Scientist: The target is a DUF6957 domain-containing protein from Pseudomonas: MKKSNVTDTELLGDLFYGAAHIVGGSRLADDELISVASDTFKERHFCVVRHWMLLDVLPPPSIEQDIKAQGLETTILFAQLMVFDSQNKHRPGESVLSGYQRDLDGCIFESKDTLYILAGRGARKHVSVPAVAALHEYLLGLVK

The starting binder is an antibody Fv, numbered sequentially along each chain: VH: QITLKESGPTLVKPTQTLTLTCTFSGFRVRLNIVDVSWIRQPPGKALEWLASIDYEGLEFYNPSLKSRLTVTKDTSKNQVVLTMTNMDPVDTATYYCARDALFLFYYWGQGTLVTVSS VL: DIQMTQSPSSLSTSVGDRVTITCRASQDIDKYLAWYQQKPGKAPKLLIYDADKLQSGVASRFSGSGSGTDFTFTISSLQPEDVATYFCQQYYSLPPTFGQGTKLEIK

Here is the predicted structure of the unmutated complex.
Amino acid sequence: MKKSNVTDTELLGDLFYGAAHIVGGSRLADDELISVASDTFKERHFCVVRHWMLLDVLPPPSIEQDIKAQGLETTILFAQLMVFDSQNKHRPGESVLSGYQRDLDGCIFESKDTLYILAGRGARKHVSVPAVAALHEYLLGLVK
Amino acid sequence: QITLKESGPTLVKPTQTLTLTCTFSGFRVRLNIVDVSWIRQPPGKALEWLASIDYEGLEFYNPSLKSRLTVTKDTSKNQVVLTMTNMDPVDTATYYCARDALFLFYYWGQGTLVTVSS
Amino acid sequence: DIQMTQSPSSLSTSVGDRVTITCRASQDIDKYLAWYQQKPGKAPKLLIYDADKLQSGVASRFSGSGSGTDFTFTISSLQPEDVATYFCQQYYSLPPTFGQGTKLEIK
Repeated sequence: MKKSNVTDTELLGDLFYGAAHIVGGSRLADDELISVASDTFKERHFCVVRHWMLLDVLPPPSIEQDIKAQGLETTILFAQLMVFDSQNKHRPGESVLSGYQRDLDGCIFESKDTLYILAGRGARKHVSVPAVAALHEYLLGLVK
Repeated sequence: QITLKESGPTLVKPTQTLTLTCTFSGFRVRLNIVDVSWIRQPPGKALEWLASIDYEGLEFYNPSLKSRLTVTKDTSKNQVVLTMTNMDPVDTATYYCARDALFLFYYWGQGTLVTVSS
Repeated sequence: DIQMTQSPSSLSTSVGDRVTITCRASQDIDKYLAWYQQKPGKAPKLLIYDADKLQSGVASRFSGSGSGTDFTFTISSLQPEDVATYFCQQYYSLPPTFGQGTKLEIK
């Protein structure tokens, strides 16, 4: 009945390779997505991403309510492959992590400041707060 | 590792505005994924959370102090700035910045002592 | 606001002894409780989250237990490097709030 230590490696292993629901995104080719998105969103910051996961973060209920009161959900987007960033804030090929979800409509995930176009298949899963912290450390180059 | 360092004045006079800066330094970092909280500890008293800002700029404030607090982020400088107005001697404390995930503070700066006196 | 009452305020004991520190919340916080260590002159360090889970890289002699309103932090066999102040923190609701801390010393 003793609980085991959960390392950053174990948290990241489950996040990257653990069970998840498969979720469909846009079936359009990247250049077509970029073209359509540029036309549709004009000067808004948008990104086209592949190999993405919707991460439903499991916070304490009252903190979830505080975030929802600001018009957001406690869902974040992680994508292993940035295809295109309309404002060049991320280089193509980099991994990216969004802020909290403002909206998810079809294959468009909207955070506070950015639209993410979800290209191809991705996944969706619940994640713990410590798993998100481990992911932040991983993306900052602090965990392998 | 990434370090956080608080900087700003160590002495302010009553009624003045305190501005503190939390600067991130260390190994290669794309800062846009760092959430920051400000926490203080008056001498001999418990720690008190002040404000937080997430990496996209979503702000949270302690309701008891909200009218006096502003937290902002300058991504280009790897900095988060706390402003606290109308300082009073009771605000004398060590001020910390910390990285957090939904108010779980997993890495803290060393802190800076701010004394409020005439 | 949720008040966190921590006891004792200070504790002096011997290397190898079992150390127990308690934390009580003014209302039910489920398991949303963390324990931190701050050594003299050093930054605070997260040891325990969700009441009973060890943060990555934390020694197994540290443990936590409890849920609801009553929580316990334990060092199974005190080591010289464990001299520090220990404090609990709830993250069930905003504002997150802290216990006043327990200063741990060696006799």

How does it sit?

Colleague: Heavy Ile33, Tyr55 and Glu56 cover a patch that includes target Leu97, Gly99, Ser111 and His136. Heavy CDR3 lies against target Val129, Ala133 and Glu137, while the light chain reaches target Pro60, Ser62 and Asp66. All structures and binding outcomes here are computer predictions, not measurements.

Scientist: Heavy Tyr106 rests on target Ala133 and Glu137, and light Tyr91 grazes target Pro60 and Ile63. Is predicted binding lost with heavy Tyr106 to Ser plus light Tyr91 to Arg?

Colleague: Yes, it declines sharply, so the start remains our baseline. The serine only skims target Glu137, and the arginine meets target Val129. Lost ring packing or a charge beside a nonpolar patch could be responsible.

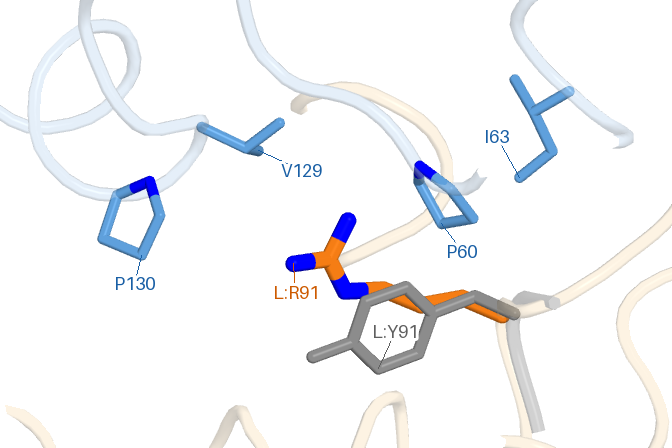
Light Tyr91 to Arg, with the old side chain gray, the new one orange, and target Pro60, Ile63, Val129 and Pro130 blue. Dashes in these pictures mark polar contacts in a single prediction; only those that persist from model to model count as bonds in the text.

Scientist: Characterise the predicted outcome of heavy Leu31 to Thr with light Asp52 to Arg. Neither original residue makes steady target contact.

Colleague: Modelled binding improves, and this variant becomes the baseline. The threonine brushes target Leu140, the arginine makes no lasting contact, and heavy Glu56 gains a hydrogen bond to the backbone of target Gly99. These contacts don't clearly explain the gain.

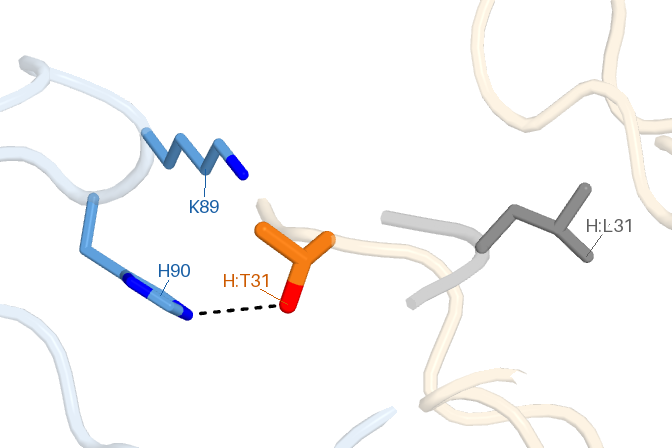
Heavy Leu31 to Thr near target Lys89 and His90, with the old binder overlaid on the new pose.

Scientist: Light Tyr49 lies on target Pro130, and light Leu54 grazes target Thr7. True or false: light Tyr49 to Arg plus light Leu54 to Ile would cost some predicted binding.

Colleague: False; it is about the same, and the baseline stays. The arginine still covers target Pro130, and the isoleucine forms a backbone hydrogen bond with target Ser4. That may offset contacts heavy CDR3 loses with target Ala133 and Glu137.

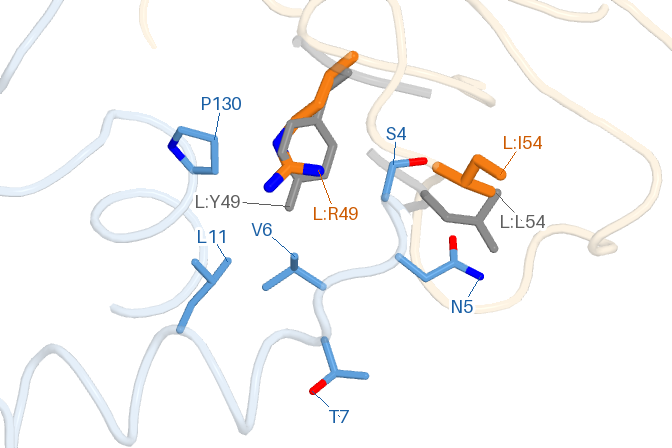
Light Leu54 to Ile and Tyr49 to Arg, with target Ser4, Thr7 and Pro130.

Scientist: Heavy Glu56 hydrogen-bonds to target Ser111 and the backbone of target Gly99 and Lys112. What happens to computed affinity with heavy Glu56 to Ile?

Colleague: It falls, so glutamate stays. Isoleucine still touches target Gly99, but its side chain cannot hydrogen-bond, and neighbouring heavy Tyr55 also loses bonds to the target backbone. These target loops appear to need a polar partner.

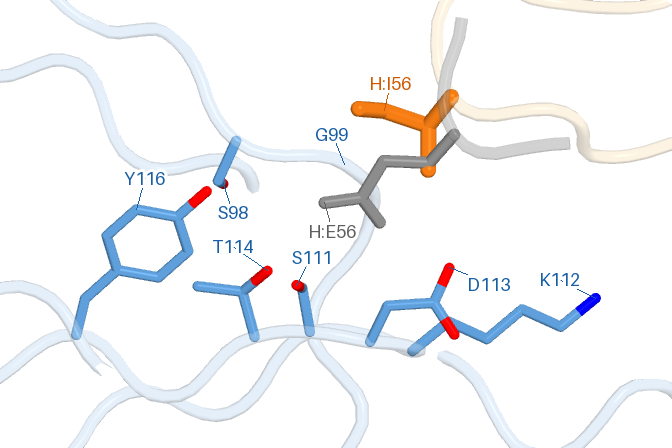
Heavy Glu56 to Ile beside target Gly99, Ser111 and Lys112.

Scientist: Heavy Ala101 touches target Ala133, and light Tyr32 sits on target Pro60. Does heavy Ala101 to Phe with light Tyr32 to Leu weaken or strengthen the modelled association?

Colleague: Neither, and the baseline is unchanged. The phenylalanine spreads across target Val129, Val132, Ala133 and His136, while the leucine keeps target Pro60. Heavy Tyr106 lets go of target Glu137, however, so gains and losses may cancel.

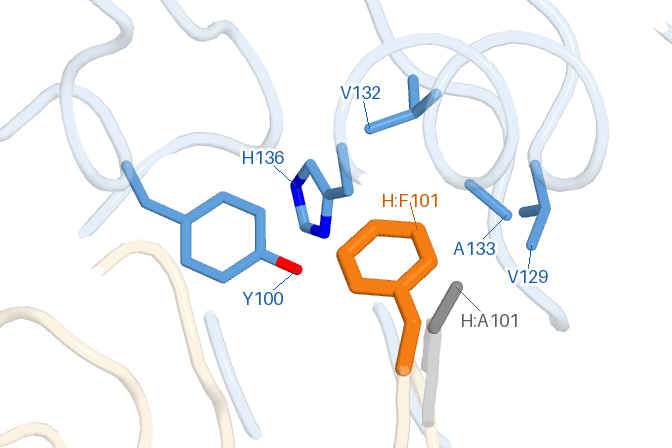
Heavy Ala101 to Phe with target Val129, Val132, Ala133 and His136.

Scientist: Heavy Leu102 leans on target Val129, and light Ser56 skims target Ser4, Asn5 and Asp8. Is predicted binding lost with heavy Leu102 to Tyr plus light Ser56 to Asp?

Colleague: Yes, it drops steeply, and neither is kept. The tyrosine adds contacts with target Val57, Pro59 and Ile67 and hydrogen-bonds to target Tyr100, but the aspartate sits near target Asp8. Charge repulsion or crowding by the ring could outweigh the added contacts.

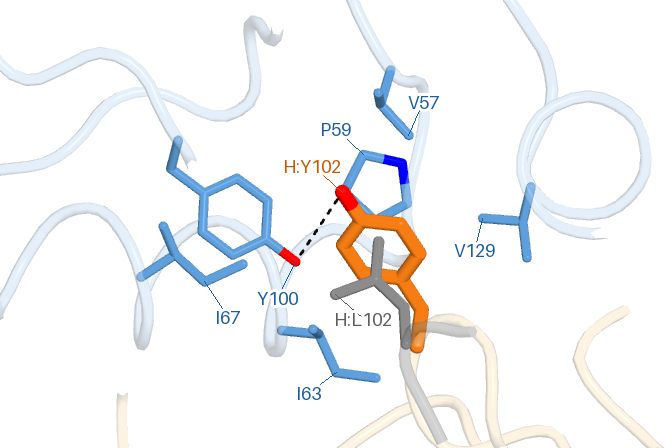
Heavy Leu102 to Tyr among target Val57, Pro59, Ile67, Tyr100 and Val129.

Scientist: Light Tyr92 only brushes target Pro60 through Ile63. Characterise the predicted outcome of light Tyr92 to Leu.

Colleague: Modelled binding is impaired, so the baseline stands. Leucine makes similarly faint contact, while heavy Glu56, Ala101 and Tyr106 each lose an interaction. The cost may come from a shift across the interface.

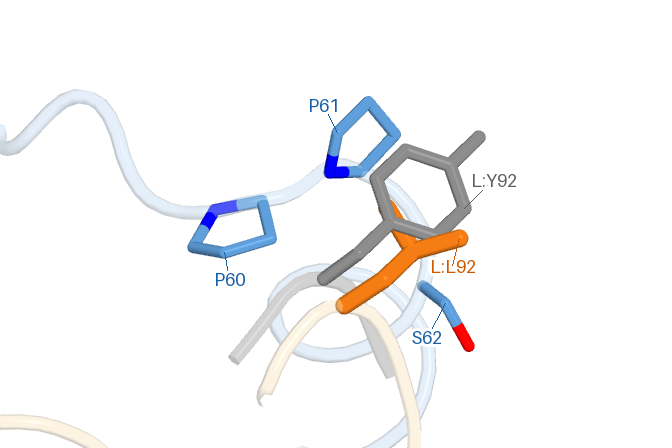
Light Tyr92 to Leu beside target Pro60, Pro61 and Ser62.

Scientist: In the baseline, heavy Arg30 just reaches target Glu94. True or false: heavy Arg30 to Gly would cost some predicted binding.

Colleague: False; it is retained, though the variant isn't adopted. Glycine makes no stable contact, but heavy Arg28 now forms a salt bridge with target Glu94, plausibly standing in for the missing arginine.

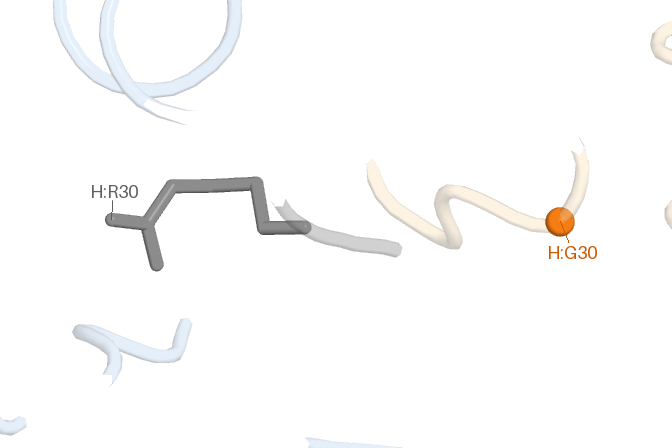
Heavy Arg30 to Gly, with the old binder overlaid on the new pose and no target residue close enough to draw.

Scientist: What happens to computed affinity with light Tyr92 to Asp, replacing that same ring at the edge of target Pro60 through Ile63?

Colleague: It rises, giving a new baseline. Aspartate itself hardly touches the target. Elsewhere, heavy Arg28 hydrogen-bonds to the backbone of target Leu140 and Gly141, and heavy Val29 settles on target Leu140. Since leucine fares worse here, removing the ring isn't enough; a small charged residue may let the binder sit differently.

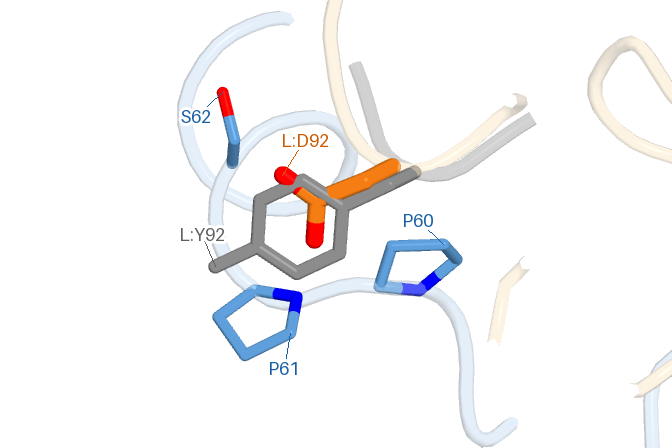
Light Tyr92 to Asp beside target Pro60, Pro61 and Ser62.

Scientist: Heavy Thr31 grazes target Leu139 and Leu140, and heavy Arg99 forms a salt bridge with target Glu137. Does heavy Thr31 to Ala with heavy Arg99 to Ser weaken or strengthen the modelled association?

Colleague: It does neither, so the baseline holds. The alanine still brushes target Leu140. The salt bridge disappears, but heavy Tyr107 now hydrogen-bonds to target Glu137, which may compensate.

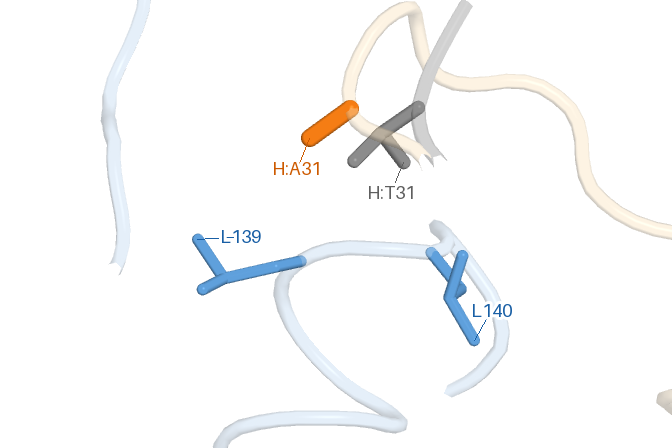
Heavy Thr31 to Ala near target Leu139 and Leu140.

Scientist: Heavy Val29 rests on target Leu140, and light Asp92 skims target Pro60, Ser62 and Ile63. Is predicted binding lost with heavy Val29 to Asp plus light Asp92 to Tyr?

Colleague: Yes, it declines, and both are dropped. Heavy Asp29 trades nonpolar packing for a salt bridge with target Arg91, close to negatively charged target Glu94. The tyrosine makes only glancing contact, and heavy Arg28 loses its bonds to the target backbone. Undoing the helpful light-chain replacement could itself explain the decline.

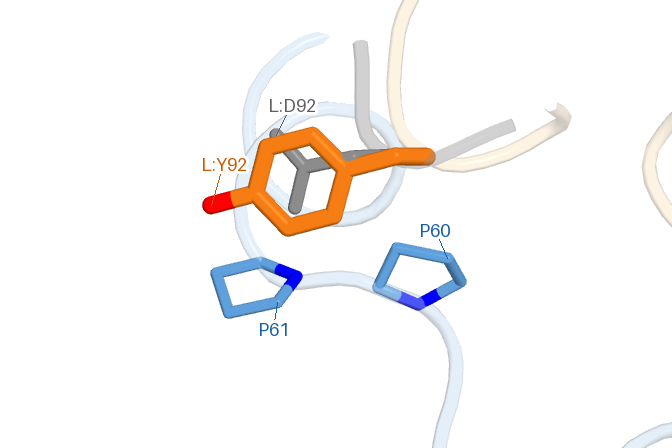
Light Asp92 to Tyr beside target Pro60 and Pro61.

Scientist: Heavy Tyr55 covers target Leu97 through Gly99 and His136, bonding to the backbone of target Ser98. Heavy Phe60 lies against target Ile67. Characterise the predicted outcome of heavy Tyr55 to Gly with heavy Phe60 to Ser.

Colleague: Modelled binding is impaired, so both rings stay. Neither small residue holds a target contact. Lost aromatic packing is the likely cause, though the variant doesn't separate the two positions.

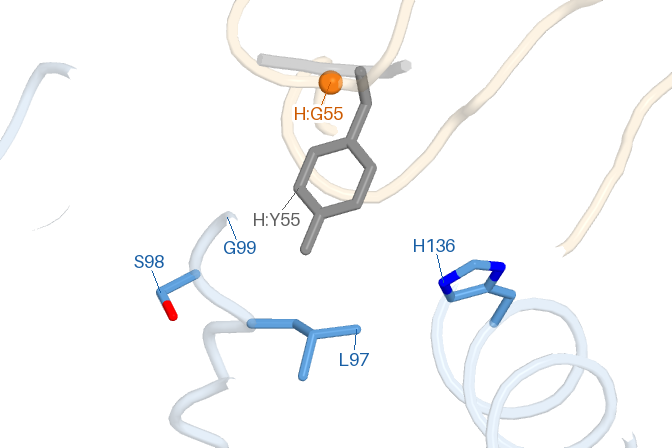
Heavy Tyr55 to Gly with target Leu97, Ser98, Gly99 and His136.

Scientist: Heavy Phe103 presses on target Ile63, and light Ser93 hydrogen-bonds to target Ser62. True or false: heavy Phe103 to Tyr plus light Ser93 to Gly would cost some predicted binding.

Colleague: True, the predicted loss is large, and the baseline stays. The tyrosine still meets target Ile63, but glycine gives up the hydrogen bond, and light Leu94 loses its packing against target Asp66. A looser light-chain loop or a hydroxyl in nonpolar surroundings might be to blame.

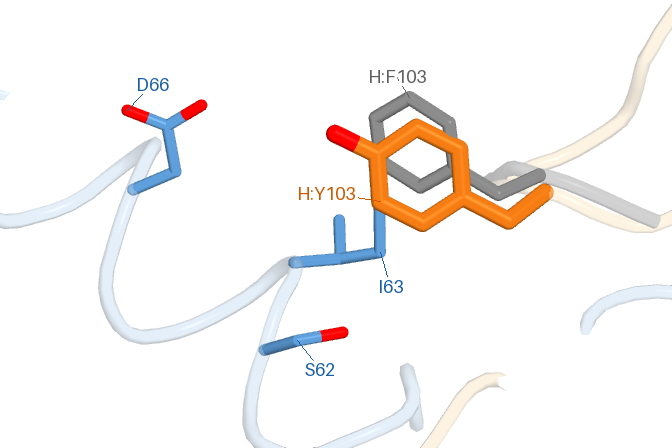
Heavy Phe103 to Tyr near target Ser62, Ile63 and Asp66.

Scientist: Light Leu54 now lies against target Asn5. What happens to computed affinity with light Leu54 to Thr?

Colleague: It holds steady, and leucine remains. Threonine only grazes target Lys3 through Asn5. Together with the isoleucine variant, this suggests that packing here matters little.

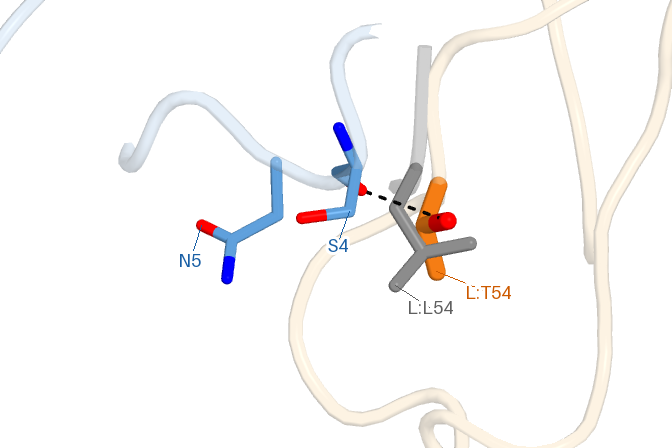
Light Leu54 to Thr beside target Ser4 and Asn5.

Scientist: Heavy Glu59 just reaches target Gln70, and heavy Ala101 now only skims target Val129 and Ala133. Does heavy Glu59 to Lys with heavy Ala101 to Val weaken or strengthen the modelled association?

Colleague: It strengthens it, and both join the baseline. The lysine's backbone hydrogen-bonds to target Gln70, while valine fits against target Val129, Val132, Ala133 and His136. Phenylalanine reaches those same residues without a net gain, so a compact side chain may suit this helix better. Each comes with another replacement, though, so the credit is uncertain.

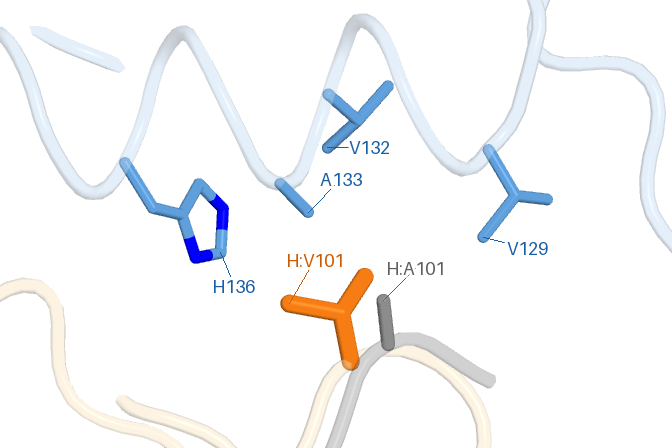
Heavy Ala101 to Val with target Val129, Val132, Ala133 and His136.

Scientist: Which design is best overall?

Colleague: This baseline, which is predicted to bind far better than the start. It carries heavy Leu31 to Thr, Glu59 to Lys and Ala101 to Val, with light Asp52 to Arg and Tyr92 to Asp: VH: QITLKESGPTLVKPTQTLTLTCTFSGFRVRTNIVDVSWIRQPPGKALEWLASIDYEGLKFYNPSLKSRLTVTKDTSKNQVVLTMTNMDPVDTATYYCARDVLFLFYYWGQGTLVTVSS VL: DIQMTQSPSSLSTSVGDRVTITCRASQDIDKYLAWYQQKPGKAPKLLIYDARKLQSGVASRFSGSGSGTDFTFTISSLQPEDVATYFCQQYDSLPPTFGQGTKLEIK

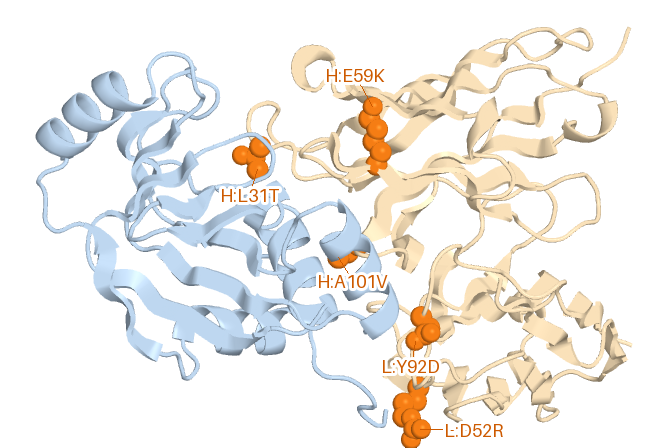
The final complex, with the target pale blue, the binder pale orange, and side chains that differ from the start as orange spheres.

Scientist: What does this target want from a binder?

Colleague: The clearest preferences in the predictions come from single replacements: a hydrogen-bonding glutamate at heavy 56, facing target Ser111 and Lys112, and aspartate over tyrosine or leucine at light 92.

Paired replacements give less certain guidance. They favor aromatic rings at heavy 55, 60 and 106, against target Leu97, Ile67 and Ala133 respectively, and aliphatic side chains at heavy 101 and 102, around target Val129. They also favor keeping heavy Phe103 on target Ile63 and light Ser93 bonded to target Ser62. Heavy 30 and 99 and light 54 appear more tolerant.

The predictions argue against stripping those rings or making heavy 56 nonpolar and, more tentatively, against putting positive charge beside target Val129 or negative charge beside target Asp8. They favor well-matched chemistry over simply touching more of the target.